# Editing a minibinder against a Paraburkholderia CdiI protein

The target is a CdiI immunity protein domain-containing protein from Paraburkholderia, possibly a single domain of it: MKNQSTYPELGHFFRAYLNQDYDLSGDTLAEVVECYKQGTPVDAHERVLSEIERFKGEHPDLDKAFDEAYGQDCSPDLWGHTTASLLMELKQILSE

The starting design is a 91-residue minibinder: SRYLSEKQKELLVEYANQLIDDAEEVIEEVIEIKENGEDVDEEELEKEILKAILIAANFIDYLEQYADDPEIQELIKIFNILVKILKKLLQ

Predicted starting complex, target first:
Amino acid sequence: MKNQSTYPELGHFFRAYLNQDYDLSGDTLAEVVECYKQGTPVDAHERVLSEIERFKGEHPDLDKAFDEAYGQDCSPDLWGHTTASLLMELKQILSE
Amino acid sequence: SRYLSEKQKELLVEYANQLIDDAEEVIEEVIEIKENGEDVDEEELEKEILKAILIAANFIDYLEQYADDPEIQELIKIFNILVKILKKLLQ
């Protein structure tokens, strides 16, 4: 109940598209993000991009903060990423 | 609950209508396949239906943040109907 709001669009992305059912969204990270883009308006994408930058800027220990916030839905190493490289790839795909 | 500007609402509604068109295309394709007795990959057809359900269900969740707006409430109703139809096609 209290864990929303600071990064609500980013939270929705991980909860909705990168959770345990992610294989329905796609087989690769790029395919999952494209599924999110299919189901979400472009102004929400812009807010996710902004939230990624805020998350990176507001948390000196990025790995710890990411694991605490989104570790239930996403483990970056299972996607072949560090936390930083995962967030960078998300930004890249969302910007296209 | 959050509020939308008139411009933001116009864009959201336009996007919702595109998603409705997409879901209806899947529904029509599946119905035609079943009515004609077409020989199709059942596993791939099931995945297509499940993906359509996922997108619609997640868009309902997205719309809930604006659910005080009557026009958004109506969109939520439409997407719930689409999900019901898609789930019936899995049967």
């Amino acid at each position: 109940m209290k864990n929303q709001s600071t990064y609500p669009e980013l939270g929705h992305f991980f909860r909705a598209y990168l959770n345990q059912d992610y294989d329905l969204s796609g087989d690769t990270l790029a395919e999952v993000v494209e599924c999110y883009k299919q189901g979400t308006p472009v102004d929400a994408h812009e807010r996710v991009l902004s939230e990624i930058e805020r998350f990176k800027g507001e948390h000196p220990d990025l790995d710890k903060a990411f694991d605490e916030a989104y570790g239930q839905d996403c483990s970056p190493d299972l996607w072949g990423h560090t936390t930083a490289s995962l967030l960078m790839e998300l930004k890249q795909i969302l910007s296209e | 609950s959050r509020y939308l500007s008139e411009k933001q609402k116009e864009l959201l509604v336009e996007y919702a209508n595109q998603l409705i068109d997409d879901a209806e295309e899947v529904i029509e394709e599946v119905i035609e396949i079943k009515e004609n007795g077409e020989d199709v990959d059942e596993e791939e057809l099931e995945k297509e239906i499940l993906k359509a359900i996922l997108i619609a269900a997640n868009f309902i969740d997205y719309l809930e943040q604006y659910a005080d707006d009557p026009e958004i409430q109506e969109l939520i109703k439409i997407f719930n109907i689409l999900v019901k139809i898609l789930k019936k096609l899995l049967q």

The target site is mostly helical. Y17, L24, C35, Y36 and P41 offer nonpolar surface, the stretch from K37 to T40 offers backbone hydrogen bonds, and E9, H12 and R47 add polar side chains. The binder meets it mainly through helix 2, joined by Y15 and L19 on helix 1 and R2 in a loop.

All structures and binding effects here come from computation, not experiment. Each step edits the template, meaning the best design so far.

1. What does D61->Y + Q65->F do on the binder's helix 2? The pair ranks worse. D61 hydrogen-bonds to target H12 and forms a salt bridge with target R15, while Q65 only grazes target E9. With two aromatic rings in their place, the binder cannot be placed reliably. Losing the carboxylate may matter, but either edit could be responsible.

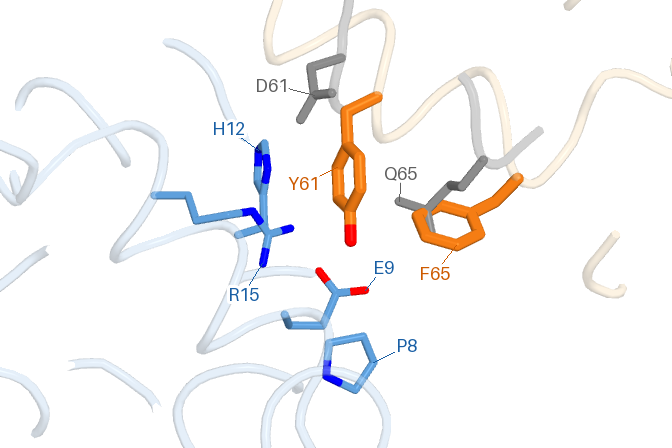
D61->Y + Q65->F near target P8, E9, H12 and R15, with old side chains in gray, new ones in orange and target residues in blue. Only one of the repeated predictions is pictured each time, with dashes for its possible hydrogen bonds; some don't hold up in repeat predictions, and the text doesn't count them.

2. How about D61->E alone? It is predicted to be harmful. Glutamate keeps the charge but adds a methylene, and no dependable binding arrangement emerges. In the current pose, the contacts with target H12 and R15 may depend on aspartate's shorter reach.

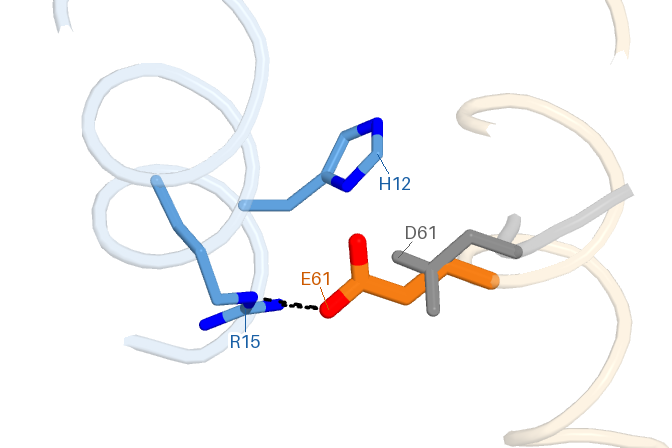
D61->E beside target H12 and R15.

3. What happens with F59->M, also on helix 2? The variant is predicted to bind worse. F59 only brushes target G39 and P41, yet a flexible methionine leaves the pose uncertain. Such light contacts do not explain the loss.

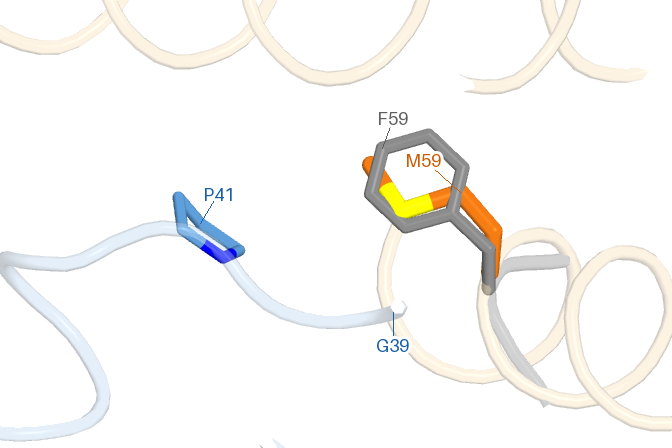
F59->M laid onto the template's pose, near target G39 and P41.

4. And F59->N? This edit ranks worse too, again without a trustworthy pose. A small polar amide replaces the ring near target G39 and P41, so perhaps the position needs aromatic bulk, possibly to support the binder's own fold.

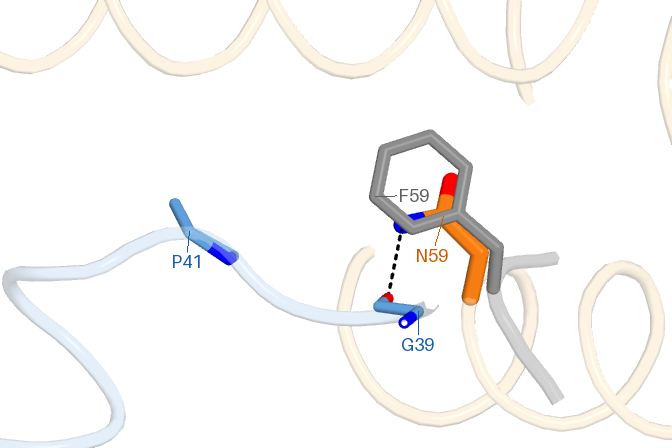
F59->N near target G39 and P41.

5. What comes of L19->I + K51->Q, on helices 1 and 2? Together they are predicted to diminish binding. L19 rests against target G39 and K51 against target C35. Once the first branches closer to the backbone and the second loses its charge, the complex is poorly defined.

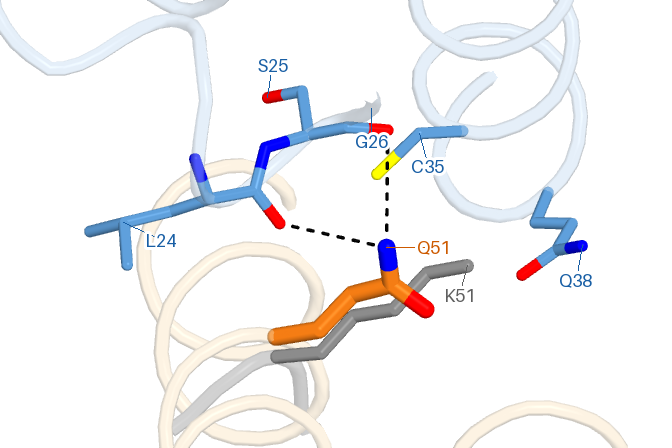
K51->Q among target L24, S25, G26, C35 and Q38.

6. How does K51->Q fare by itself? It is predicted to be deleterious, so it could account for the previous result without L19->I. The binder's placement is again unreliable. Lysine's long hydrocarbon stem may cover target C35 better than glutamine can, though its charge could also matter.

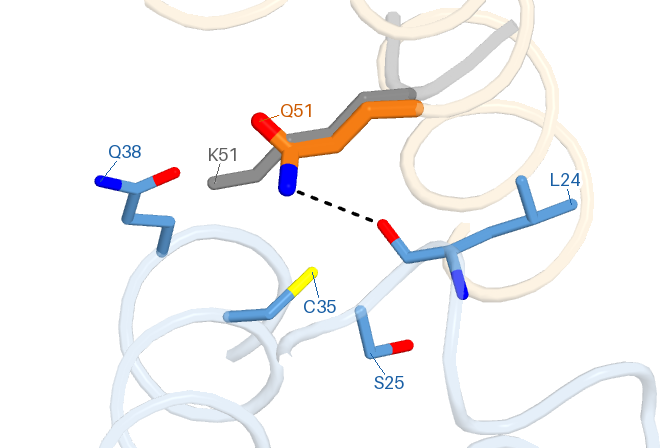
K51->Q with target L24, S25, C35 and Q38.

7. What about L54->I + N58->V on helix 2? The pair ranks better and becomes the template. The pose shifts, taking position 54 from target L24 and S25 to Y22 and C35. N58 had hydrogen-bonded to the backbone of target A16; V58 instead nestles against target Y17, Y36 and G39 and bonds to Y17 through its own backbone. Binder F59 takes over from Y15 against target G39, and D61 loses its salt bridge. A nonpolar residue at 58 plausibly suits these aromatic neighbors, but neither edit is tested alone.

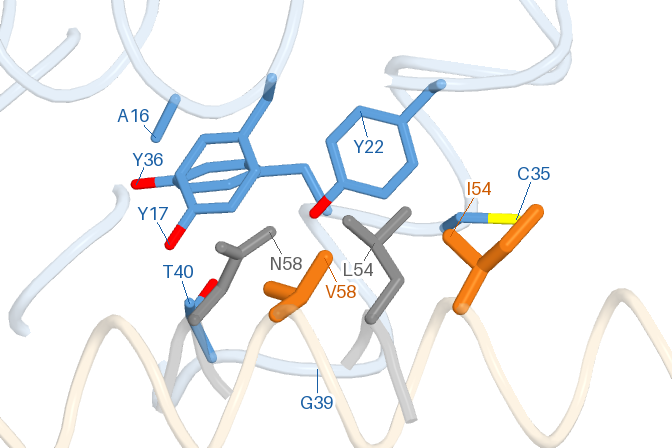
L54->I + N58->V amid target A16, Y17, Y22, C35, Y36 and G39.

8. Does R2->K, in the binder's opening loop, change anything? It is predicted to be neutral, and the template keeps R2. Lysine preserves the salt bridge with target E9 and avoids arginine's close approach to the positive target R47, with no evident reward.

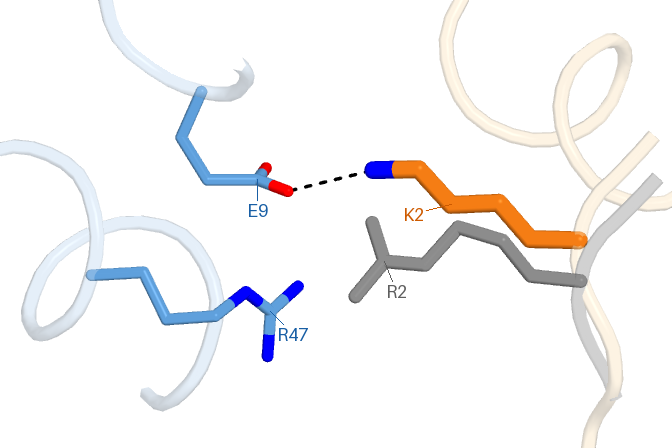
R2->K with target E9 and R47.

9. What does D61->E do on the present template? It ranks far better and is carried forward. D61 was by now just leaning on target Y17; E61 keeps that contact and adds a hydrogen bond from its own backbone to target H12. Binder R2, Y15 and V58 gain contacts with target P8, G39 and C35 respectively, while I55 leaves C35. The same edit ranked worse in step 2, which suggests that the shifted pose changed what fits here.

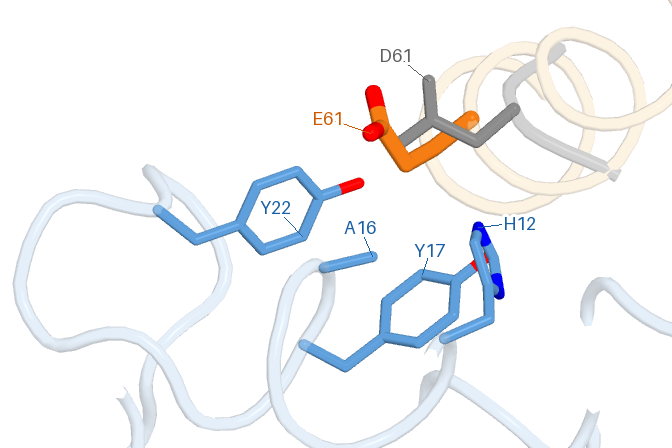
D61->E near target H12, A16, Y17 and Y22.

10. How does F59->Y compare? It ranks about the same and is not kept. Tyrosine holds the contact with target G39 and extends to P41, while binder Y62 gives up P41 and bonds to target E9. This fits a preference for an aromatic ring at 59, although methionine and asparagine were tried on an earlier template.

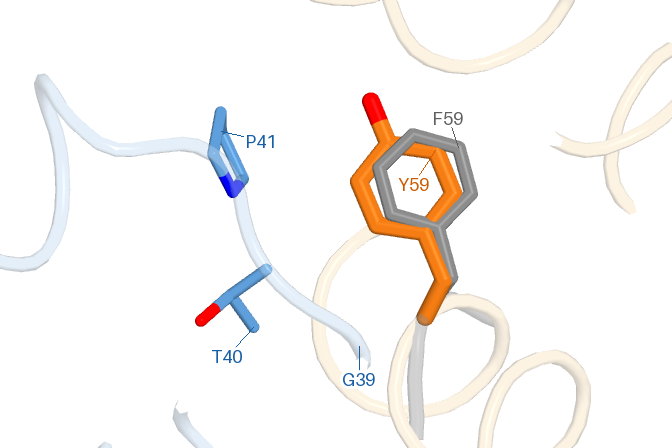
F59->Y beside target G39, T40 and P41.

11. What is the effect of V58->H? It is predicted to be very harmful. Valine sits among target Y17, C35, Y36 and G39, whereas the histidine variant finds no convincing way to dock. A polar imidazole may be costly to bury in this largely nonpolar patch.

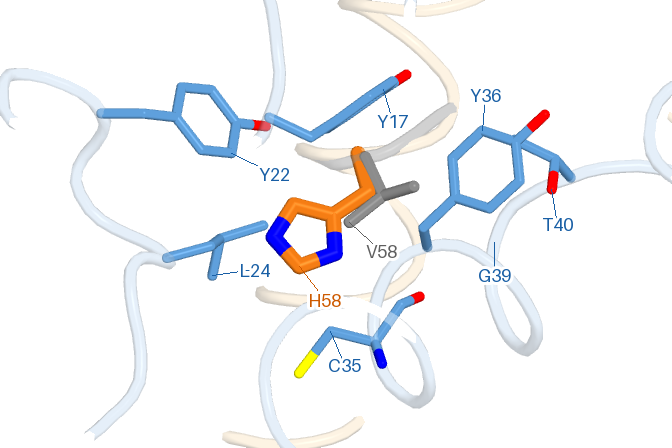
V58->H laid onto the template's pose, with target Y17, Y22, C35, Y36 and G39.

12. Where does Y15->V + V58->W lead? The design ranks worse. Y15 had bonded to the backbone of target Q38 and T40 and lain along G39 to P41, while V58 occupied the patch by target Y17. The binder now adopts a different pose, with neither new residue in lasting contact. Valine may be too short or tryptophan too bulky; this step cannot separate the two.

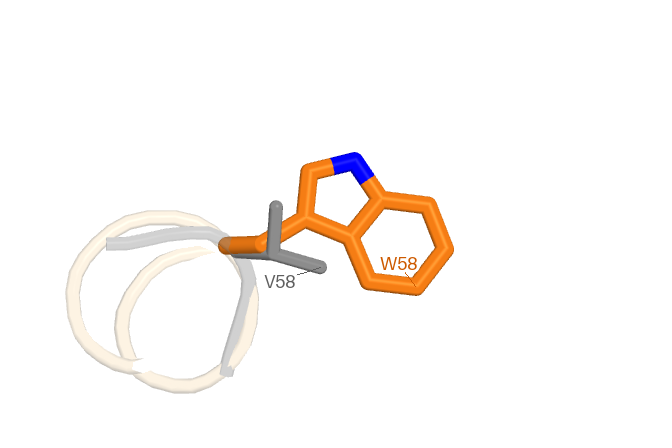
V58->W with the old binder laid onto the new pose, and no target residue near enough to draw.

13. What about Q65->Y on helix 2? It is predicted to be harmless but no improvement, so Q65 stays. Either side chain lies against target H12. Binder L12 reaches target P41 and Y66 bonds to target E9, while R2 loses its hold on target P8 and E9, so gains and losses may cancel.

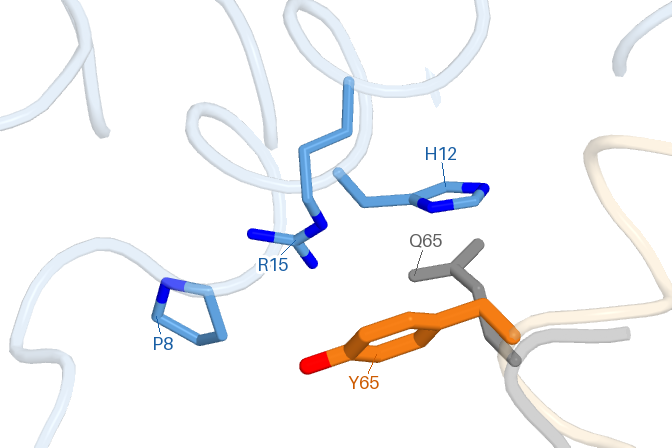
Q65->Y near target P8, H12 and R15.

14. Does Y62->F, on the same helix, make a difference? The ranking hardly moves, and the template is unchanged. Phenylalanine retains the contacts with target T40, P41 and A44, and its backbone still bonds to target Y17. Only the hydrogen bond to target R47 goes, implying that the ring matters more than the hydroxyl.

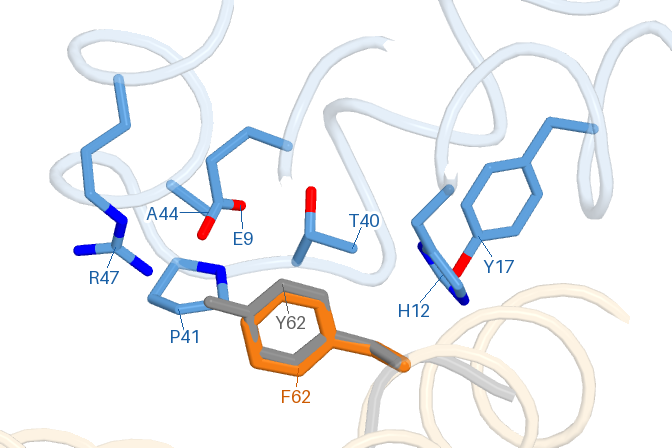
Y62->F among target Y17, T40, P41, A44 and R47.

15. How does I55->Y on helix 2 turn out? It is predicted to be neutral and is set aside. Both residues touch target Q38, so the larger ring finds no extra partner. New contacts from binder L12 to target P41 and from binder Y66 to target E9 bring no clear benefit.

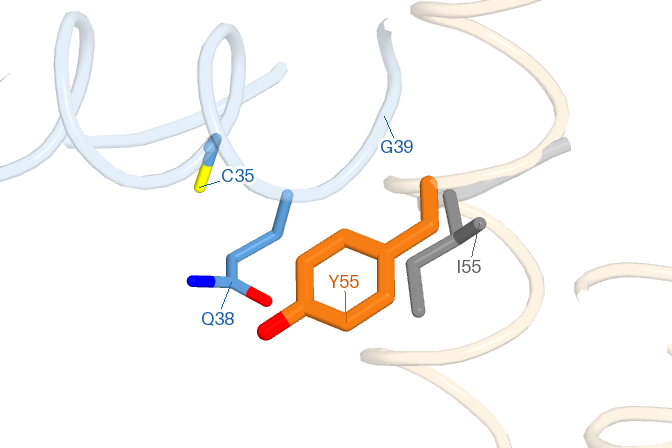
I55->Y next to target C35, Q38 and G39.

16. What follows from Y15->T + Y66->E? The pair is predicted to bind far worse, and no credible pose remains. Threonine is probably too short to reproduce Y15's bonds to the backbone of target Q38 and T40. Y66, on helix 2, only skims target E9 and R47, but a glutamate there might repel E9. Either edit could contribute.

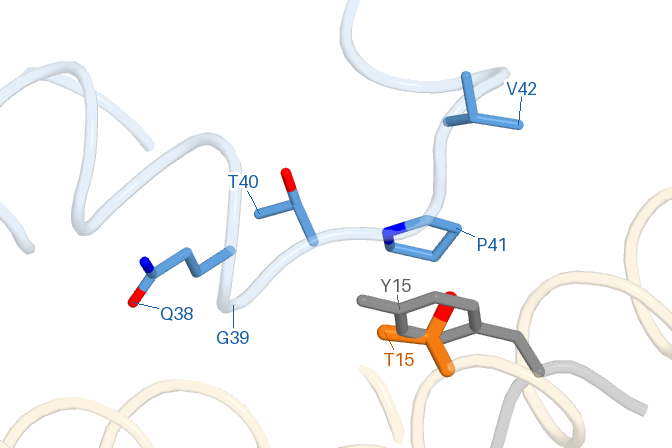
Y15->T alongside target Q38, G39, T40, P41 and V42.

17. What does L19->Y do on helix 1? It is predicted to boost binding and joins the template. Leucine scarcely reached target G39, and tyrosine has no consistent target partner, so the effect looks indirect. Binder Q8, L11 and L12 now meet target R47, D43 and P41 respectively, while Y15 loses its contact with target G39 and its bond to T40. The larger ring may adjust how helix 1 sits.

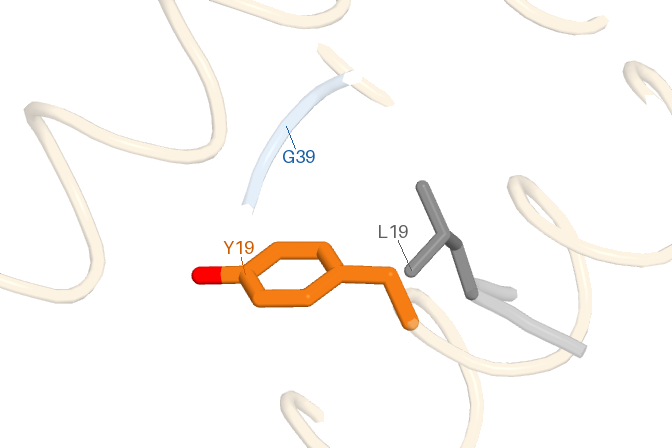
L19->Y near target G39.

18. How does V58->F + E61->N fare? The combination is predicted to be beneficial and becomes the template. F58 keeps target Y17, C35 and Y36 and reaches V32, giving up G39 and the backbone bond to Y17. N61 trades the bond with target H12 for hydrogen bonds to target Y22 and the backbone of A16. The binder's contacts with target P8 and D43 lapse, as does Q8's with target R47. Fuller nonpolar packing and a well-placed amide may both help, but their shares are unknown.

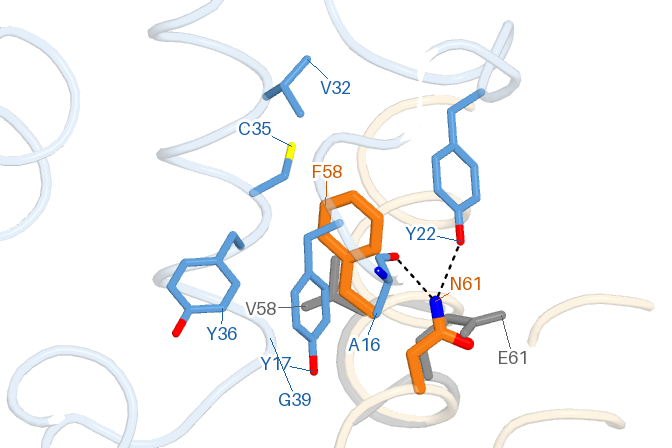
V58->F + E61->N among target A16, Y17, Y22, V32, C35 and Y36.

19. What happens with Y15->F + F59->L? The variant ranks far worse. Y15 had bonded to the backbone of target Q38, and F59 had covered target G39; neither replacement stays in touch with the target. The pose shifts, binder R2 loses its salt bridge with target E9, and N61 loses its packing against target A16 and its bond to Y22. The missing hydroxyl, the missing ring at 59, or both may be the cause.

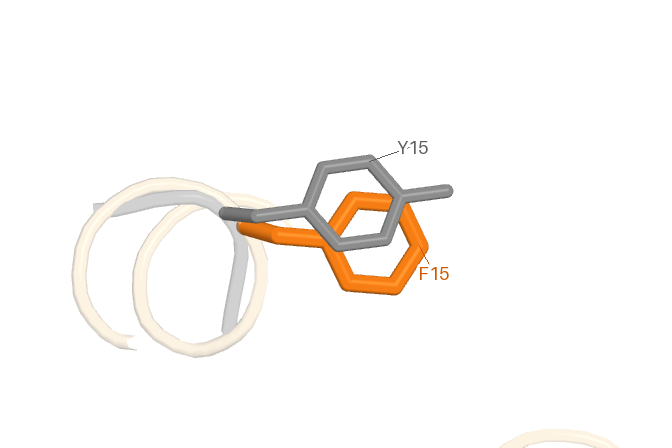
Y15->F with the old binder laid onto the new pose, and no target residue within drawing range.

The best design is the template from step 18, which differs from the start by L19->Y + L54->I + N58->F + D61->N. It ranks far better than the starting design, and its interface is predicted with confidence.

Its sequence is: SRYLSEKQKELLVEYANQYIDDAEEVIEEVIEIKENGEDVDEEELEKEILKAIIIAAFFINYLEQYADDPEIQELIKIFNILVKILKKLLQ

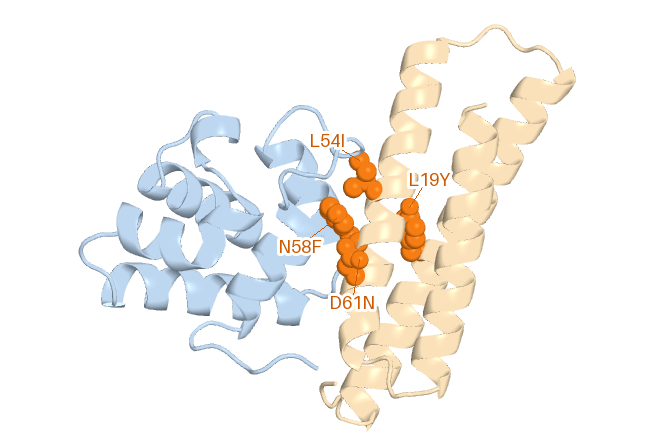
The final complex, with the target in pale blue, the binder in pale orange and side chains that differ from the start as orange spheres.

So what does this target want? The predictions favor a nonpolar face on the binder's helix 2, with F58 against target Y17, V32, C35 and Y36, and I54 and I55 around target C35. They also favor aromatic rings at binder 59, over target G39, and at 62, against target T40, P41 and A44; phenylalanine or tyrosine serves at either.

Polar contacts frame that face. Binder N61, which arrived together with F58, bonds to target A16 and Y22, though the preferred residue at 61 appears to depend on the pose. On helix 1, the predictions favor Y15, which bonds to the backbone of target Q38, and Y19, which seems to act indirectly. Binder positions 2, 55 and 65 each tolerate the single edit tried there.

The predictions argue against histidine at binder 58 and, on the starting template, against glutamine at 51 and methionine or asparagine at 59. Every design lacking Y15 also ranks worse, though each carries a second edit, so replacing it calls for caution, as do those companions: tryptophan at 58, leucine at 59 and glutamate at 66.